# Nanobody edits against a DUF695 domain-containing protein

The nanobody covered the face of a β-sheet on its target, a DUF695 domain-containing protein from Betaproteobacteria. This surface mixed methionine and aromatic side chains with charged ones, and the target's N-terminal segment lay against another part of the binder. All structures and binding outcomes here were computed rather than measured.

Target sequence: MQNSIRFFALLGWALLAGHAAADVQPKAPSPVVMVHFDYDEKDTARLRALERRLDRAVKRAGAGELGETELHRDGNDGYLYLYGASADRLYAVARPILKSSGWLTGMEVTLRRDAGAQTFPLRRDGAR

Starting nanobody: QVQLVESGGGLVQPGGSLRLSCAASGRSFLLYWINWVRQPPGKGLEWVSGIHPFFGFTTYADSVEGRFTIIRDNDKKMVYLQMTSLKTEDTAVYYCARTGSSGSDLAYEGQGTQVTVSS

Predicted structure:
Amino acid sequence: MQNSIRFFALLGWALLAGHAAADVQPKAPSPVVMVHFDYDEKDTARLRALERRLDRAVKRAGAGELGETELHRDGNDGYLYLYGASADRLYAVARPILKSSGWLTGMEVTLRRDAGAQTFPLRRDGAR
Amino acid sequence: QVQLVESGGGLVQPGGSLRLSCAASGRSFLLYWINWVRQPPGKGLEWVSGIHPFFGFTTYADSVEGRFTIIRDNDKKMVYLQMTSLKTEDTAVYYCARTGSSGSDLAYEGQGTQVTVSS
Repeated sequence: MQNSIRFFALLGWALLAGHAAADVQPKAPSPVVMVHFDYDEKDTARLRALERRLDRAVKRAGAGELGETELHRDGNDGYLYLYGASADRLYAVARPILKSSGWLTGMEVTLRRDAGAQTFPLRRDGAR
Repeated sequence: QVQLVESGGGLVQPGGSLRLSCAASGRSFLLYWINWVRQPPGKGLEWVSGIHPFFGFTTYADSVEGRFTIIRDNDKKMVYLQMTSLKTEDTAVYYCARTGSSGSDLAYEGQGTQVTVSS
């Protein structure tokens, strides 16, 4: 059984008081959209096709690019990473492609906005 | 999903220090805020602190800021709460909790870990 507490003002409001540390060297860009998904090696060809489709779509839209996919054998899962200026714009482009991928299950999407981040499930088409 | 188990509670004197541990298991640990919440005797749950494991953002309740530090170790899937300058008011059962699916809830399943600050 899972207990839940409603919790306002914390989510999506992670503090900018985490503080641009003055005078540090710029860090490498981090993704602004992450997609965690179920993955099995039988789906490798499907994953590669999805990666090409996502990367082409976000580049064509001028929204950003897809980074290198991270795969975890021991967990049967993976992460897709999208880089760009706007998580909302990247997600608007990526969402229909993700939902139309019938093999893709267990999707959880993270959107980074400012110093905050929010994560929610995404169901593929036909799972409704 | 991520399953979270708390440990490290104990009896300490006021002004003392203690480190709580939250061991995560399961997938997608990096994506969800991990939080500490506490329940003082005879009171409701109170949010304490949160960290985003992937991005490293941290937040604190006003009552603990400056005294508590939330820390991640992503390789070990651990989150810690380093508590210092403890007060009797910090006496509570502490739970670690992740953000629920709605984005506004906290979800926890552990039994918690008791912290007692007393002379």

Each round edited the baseline, meaning the best design up to that point. Edited positions always belong to the binder.

## Round 1: leucine 31 to isoleucine

The binder with leucine 31 changed to isoleucine was predicted to outbind the baseline. Leu31 had rested against target His36, Tyr79, Glu108 and Thr119, with a backbone hydrogen bond to Thr119. Ile31 kept all of this and also reached target Met34, while binder Ser28 gained a hydrogen bond to target His36. Isoleucine branches closer to the backbone, a shape that may have fitted this patch more snugly. The edit was kept.

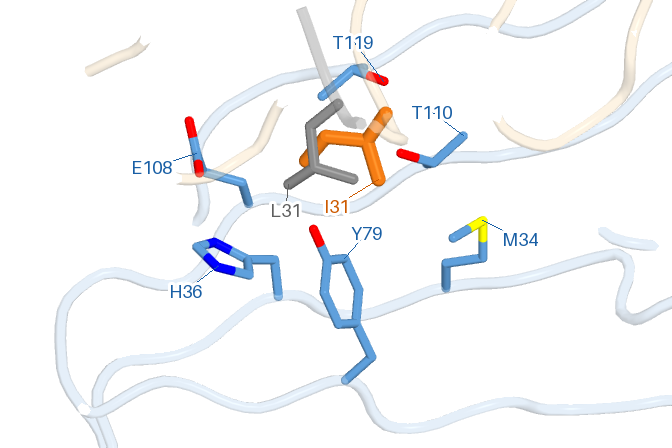
Leucine 31 to isoleucine, with the old side chain gray, the new one orange, and target residues including Met34, His36 and Tyr79 blue. Only one of the repeated predictions is pictured each time, with dashes for its possible hydrogen bonds; the description keeps to bonds found in a majority of the models.

## Round 2: serine 28 to glycine, histidine 52 to phenylalanine

The edits were serine 28 to glycine and histidine 52 to phenylalanine, and the computed verdict was stabilizing for binding. Gly28 gave up serine's hydrogen bonds to target His36 and Glu108 and only grazed the surface. Phe52 kept histidine's contact with target Ala117 and added Thr110. The more hydrophobic ring may have outweighed the lost bonds, but this round could not separate the edits. Both were carried forward.

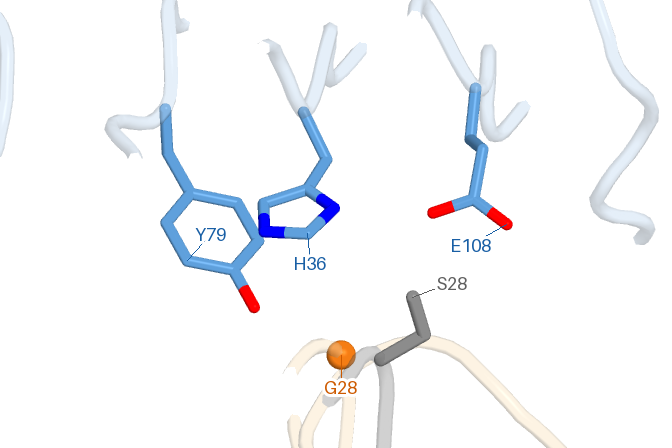
Serine 28 to glycine, beside target His36, Tyr79 and Glu108.

## Round 3: arginine 27 to tyrosine, isoleucine 31 to leucine

With arginine 27 to tyrosine and isoleucine 31 to leucine, the binder was predicted to grip the target far worse. It could no longer be placed reliably. Arg27 had formed a salt bridge with target Asp38, which neutral tyrosine cannot replace, and the second edit undid round 1. Either could have contributed, and the baseline stood.

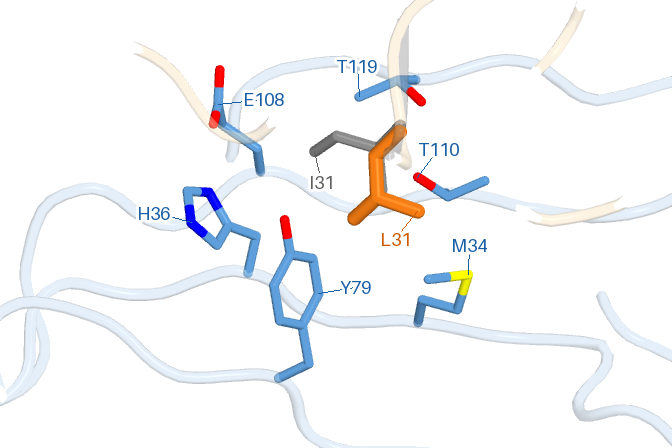
Isoleucine 31 to leucine, overlaid on the earlier pose near target Met34, His36 and Tyr79.

## Round 4: phenylalanine 52 to valine

What phenylalanine 52 to valine did was sharply reduce predicted binding. No dependable model of the complex emerged. Valine is hydrophobic too, but was probably too short to cover target Thr110 and Ala117 as the ring had. Phe52 stayed.

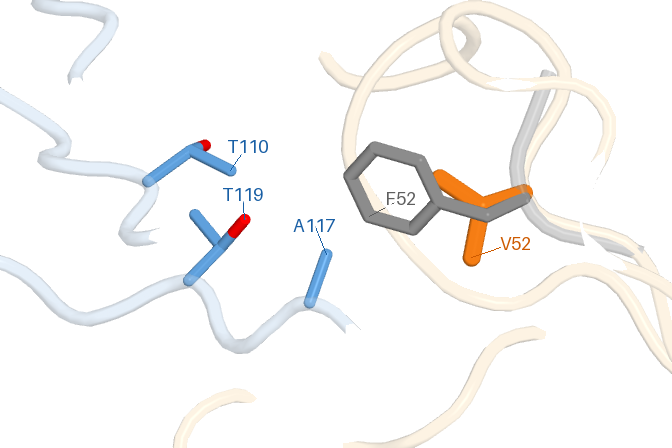
Phenylalanine 52 to valine, overlaid on the earlier pose near target Thr110, Ala117 and Thr119.

## Round 5: threonine 59 to aspartate, leucine 106 to lysine

Threonine 59 to aspartate with leucine 106 to lysine: a worse binder in the prediction. Thr59 had touched target Leu16, while Leu106 had leaned on target Phe7 and shared a backbone hydrogen bond with target Ile5. Neither replacement held a lasting contact. The binder moved, and its Trp33 lost a hydrogen bond to the backbone of target Ala117. One or both charges may have suited these nonpolar neighbours poorly. Both edits were dropped.

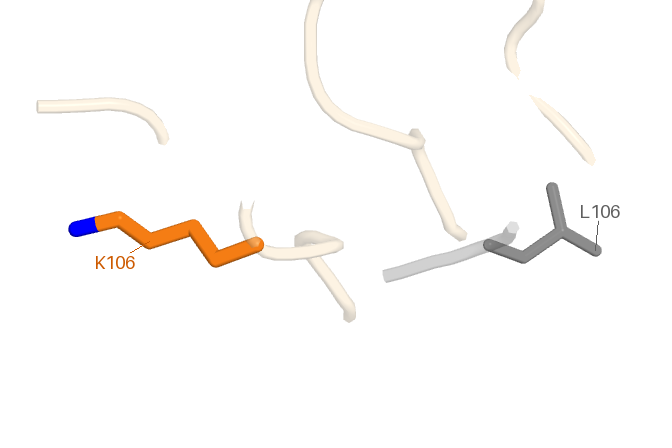
Leucine 106 to lysine, with the old binder overlaid on the new pose and no target residue near enough to draw.

## Round 6: glycine 28 to serine, isoleucine 31 to leucine

The binder with glycine 28 to serine and isoleucine 31 to leucine was predicted to underperform the baseline by a wide margin. Its position on the target became uncertain. Both residues had been present in the starting design, from which this variant differed only by Phe52. That suggested Phe52 worked only alongside Gly28, Ile31 or both, though the contacts did not show why. The baseline was retained.

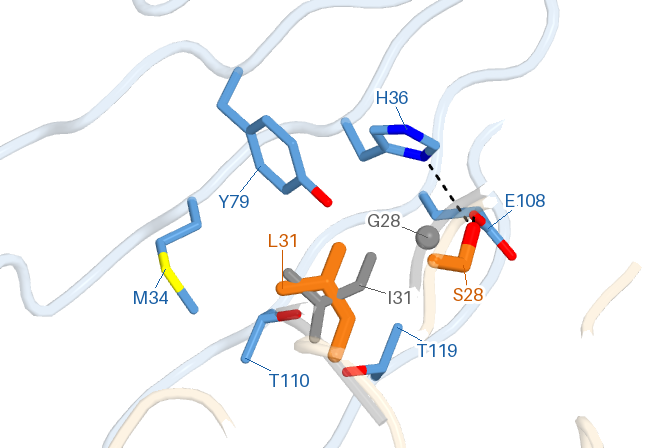
Isoleucine 31 to leucine and glycine 28 to serine, with target Met34, His36, Tyr79 and Glu108.

## Round 7: phenylalanine 57 to aspartate

The edit was phenylalanine 57 to aspartate, and it was computed to stabilize binding. Phe57 had lain against target Arg112, Ala115 and Gly116, whereas Asp57 formed a salt bridge with Arg112. Pairing that charge apparently mattered more than the ring's packing, even though binder Leu106 and Tyr108 lost backbone hydrogen bonds to target Ile5 and Asn3. Asp57 joined the baseline.

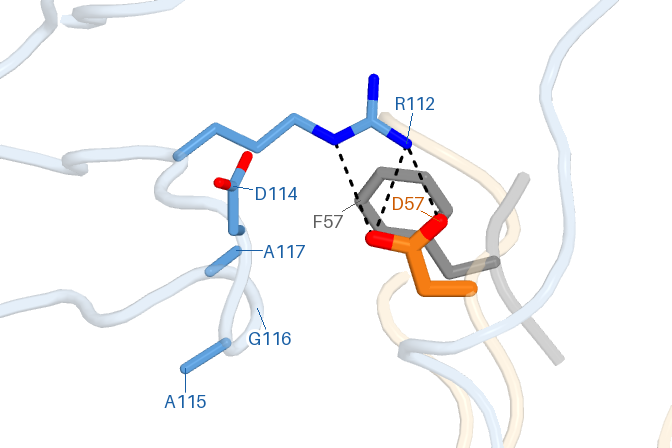
Phenylalanine 57 to aspartate, beside target Arg112, Ala115 and Gly116.

## Round 8: arginine 27 to glutamine

With arginine 27 to glutamine, the binder's modelled grip was far worse. No trustworthy pose was found. Besides its salt bridge with target Asp38, Arg27 had touched target Asp77 and hydrogen-bonded to the backbone of target Gly75 and Asn76. Glutamine can donate hydrogen bonds but is shorter and uncharged, so this acidic patch probably required arginine's charge, reach or both. The edit was discarded.

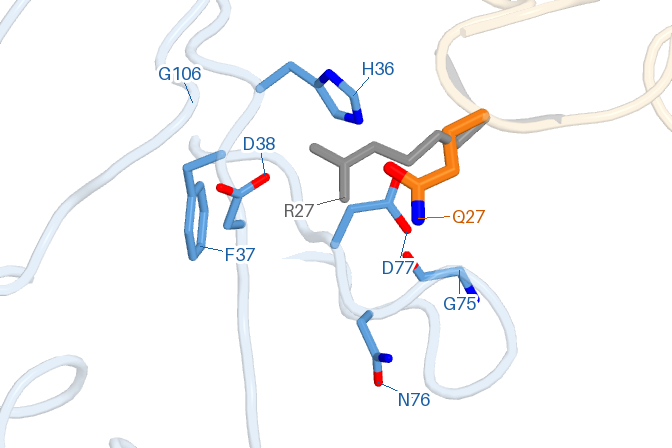
Arginine 27 to glutamine, overlaid on the earlier pose near target Asp38, Gly75, Asn76 and Asp77.

## Round 9: leucine 106 to glutamate

Changing leucine 106 to glutamate basically left predicted binding as it was. Leu106 had contacted target Phe7 and Ala9, with a backbone hydrogen bond to Phe7, while Glu106 only brushed target Asn3 and Phe8. The binder resettled, and new contacts, including binder Tyr32 with target Thr119 and binder Val37 with target Leu10, may have compensated. A charge was thus tolerable here, but the baseline kept Leu106.

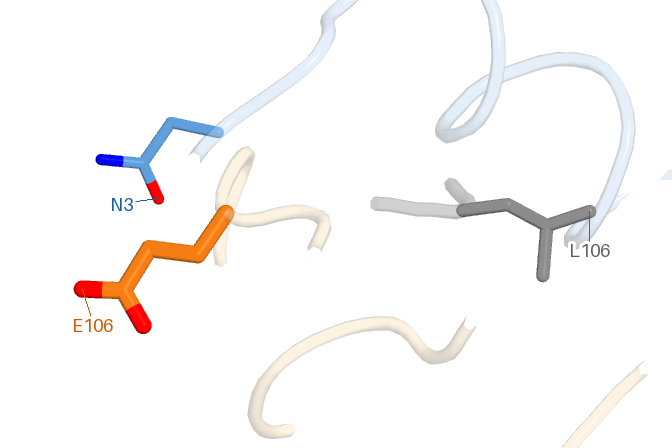
Leucine 106 to glutamate near target Asn3, with the old binder overlaid on the new pose.

## Round 10: phenylalanine 55 to glutamine, serine 104 to tyrosine

Phenylalanine 55 to glutamine with serine 104 to tyrosine: a far worse predicted binder. The complex could not be modelled with confidence. Phe55 had covered target Met34, Arg112 and Ala117, while Ser104 had skimmed target Phe7, Phe8 and Ala9. Losing the ring at 55 or crowding the surface at 104 could each explain the result. Neither edit was kept.

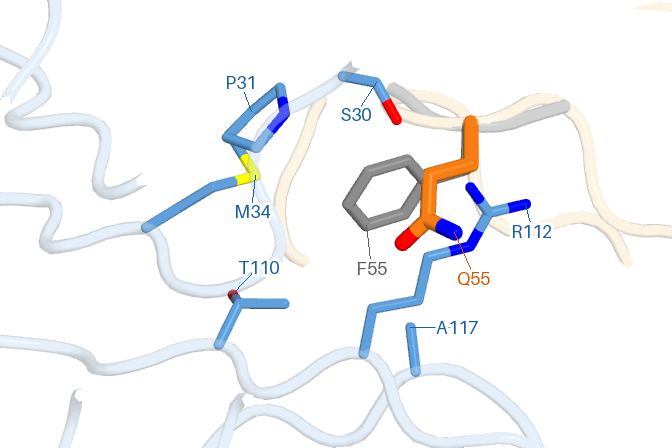
Phenylalanine 55 to glutamine, overlaid on the earlier pose near target Met34, Arg112 and Ala117.

## Round 11: phenylalanine 52 to serine, serine 101 to phenylalanine

The binder with phenylalanine 52 to serine and serine 101 to phenylalanine fell far below the baseline in predicted binding. Ser52 lost target Thr110 and scarcely reached Ala117. Phe101 pressed on target Glu108, Thr119 and Pro121, where serine had made little contact. However, the binder shifted, its Arg27 lost both hydrogen bonds to the target backbone, and its Ile31 left target Met34. As in round 4, shrinking residue 52 was a plausible cause, though Phe101 may have shared responsibility. The baseline held.

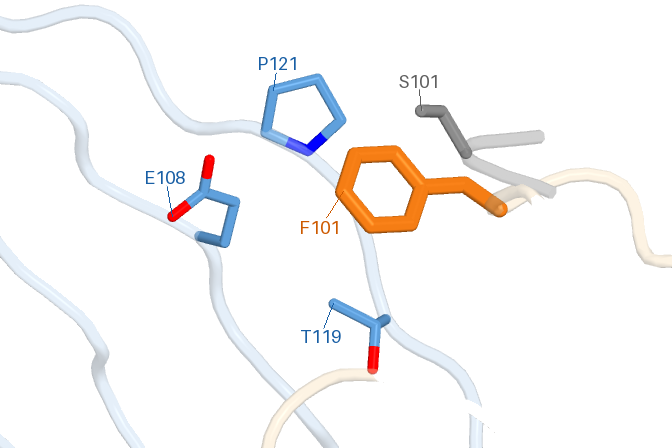
Serine 101 to phenylalanine, beside target Glu108, Thr119 and Pro121.

## Round 12: phenylalanine 54 to leucine

For phenylalanine 54 to leucine, the computed verdict was strongly destabilizing for binding. Phe54 had spanned target Pro31, Met34 and Tyr81, but Leu54 reached only Met34. The pose changed, and binder Ile31 lost its own contact with that methionine. Flat aromatic rings stack well against proline and tyrosine, which leucine probably could not reproduce. Phe54 remained.

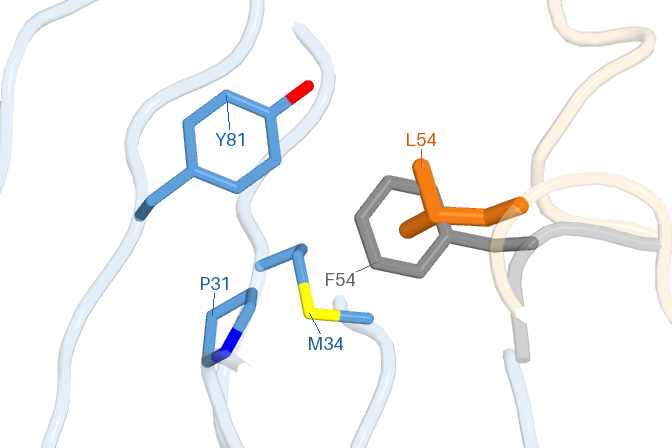
Phenylalanine 54 to leucine, beside target Pro31, Met34 and Tyr81.

## Round 13: aspartate 57 to tryptophan, serine 101 to phenylalanine

With aspartate 57 to tryptophan and serine 101 to phenylalanine, the binder was expected to grip far worse. Trp57 traded the salt bridge for packing against target Gly18, Arg112, Gly116 and Ala117, and Phe101 met target Pro121. The binder moved, and its Arg27 again lost the hydrogen bonds to target Gly75 and Asn76. Both Phe101 variants shared that loss, hinting that bulk there displaced the binder, but Phe101 was never tested alone. Both edits were rejected.

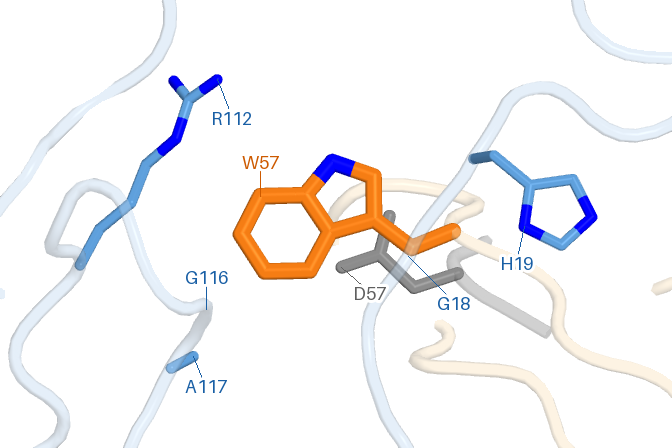
Aspartate 57 to tryptophan, beside target Gly18, Arg112, Gly116 and Ala117.

## Round 14: phenylalanine 55 to tyrosine

What phenylalanine 55 to tyrosine did was leave predicted binding about the same. Tyr55 preserved the contacts with target Met34, Arg112 and Ala117, added Ser30, and hydrogen-bonded to the backbone of target Pro31. The pose shifted and contacts with target Gln2 and Phe7 were lost, perhaps cancelling the gain. The baseline kept Phe55.

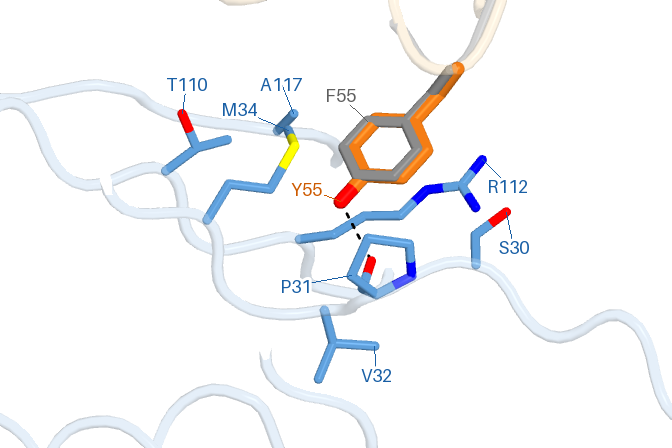
Phenylalanine 55 to tyrosine, beside target Ser30, Pro31, Met34 and Arg112.

## Round 15: isoleucine 31 to phenylalanine

Isoleucine 31 to phenylalanine: a much worse binder by computation. No reliable placement was obtained. Ile31 had been surrounded by target Met34, His36, Tyr79, Glu108 and Thr119, probably leaving too little room for a rigid ring. Together with the leucine results, this pointed to shape mattering beyond hydrophobicity. Ile31 stayed.

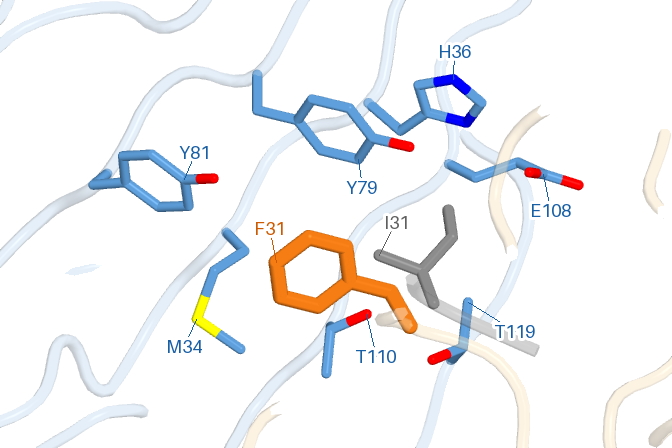
Isoleucine 31 to phenylalanine, among target Met34, His36, Tyr79, Glu108 and Thr119.

## The final design

The best design overall came from round 7. It carried serine 28 to glycine, leucine 31 to isoleucine, histidine 52 to phenylalanine and phenylalanine 57 to aspartate. It was predicted to bind far better than the start, with moderate confidence in the modelled interface.

Final nanobody: QVQLVESGGGLVQPGGSLRLSCAASGRGFLIYWINWVRQPPGKGLEWVSGIFPFFGDTTYADSVEGRFTIIRDNDKKMVYLQMTSLKTEDTAVYYCARTGSSGSDLAYEGQGTQVTVSS

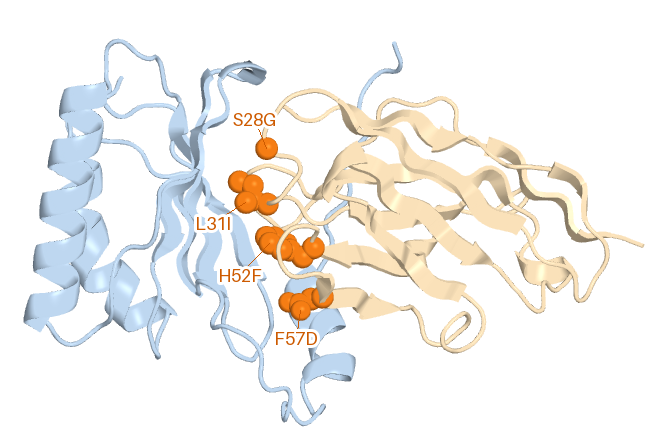
The final complex, with the target pale blue, the binder pale orange and the side chains that differ from the start as orange spheres.

## What this target wants from a binder

The predictions favored a closely fitted hydrophobic core on the target's sheet. This meant isoleucine at binder position 31 against target Met34, His36 and Tyr79, phenylalanine at 52 over target Thr110 and Ala117, and phenylalanine at 54 against target Pro31, Met34 and Tyr81. Position 55 accepted phenylalanine or tyrosine. Gly28 accompanied this arrangement, though its own contribution was never isolated.

They also favored complementary charges flanking that core, with binder Arg27 facing target Asp38 and binder Asp57 facing target Arg112. Contacts with the target's N-terminal segment varied between models and appeared more forgiving.

The predictions argued against removing Arg27, putting leucine or phenylalanine at 31, and shrinking the rings at 52 or 54. Glutamine at 55, tryptophan at 57, aspartate at 59, lysine at 106 and aromatics at 101 or 104 were also disfavored, but only on the evidence of paired edits.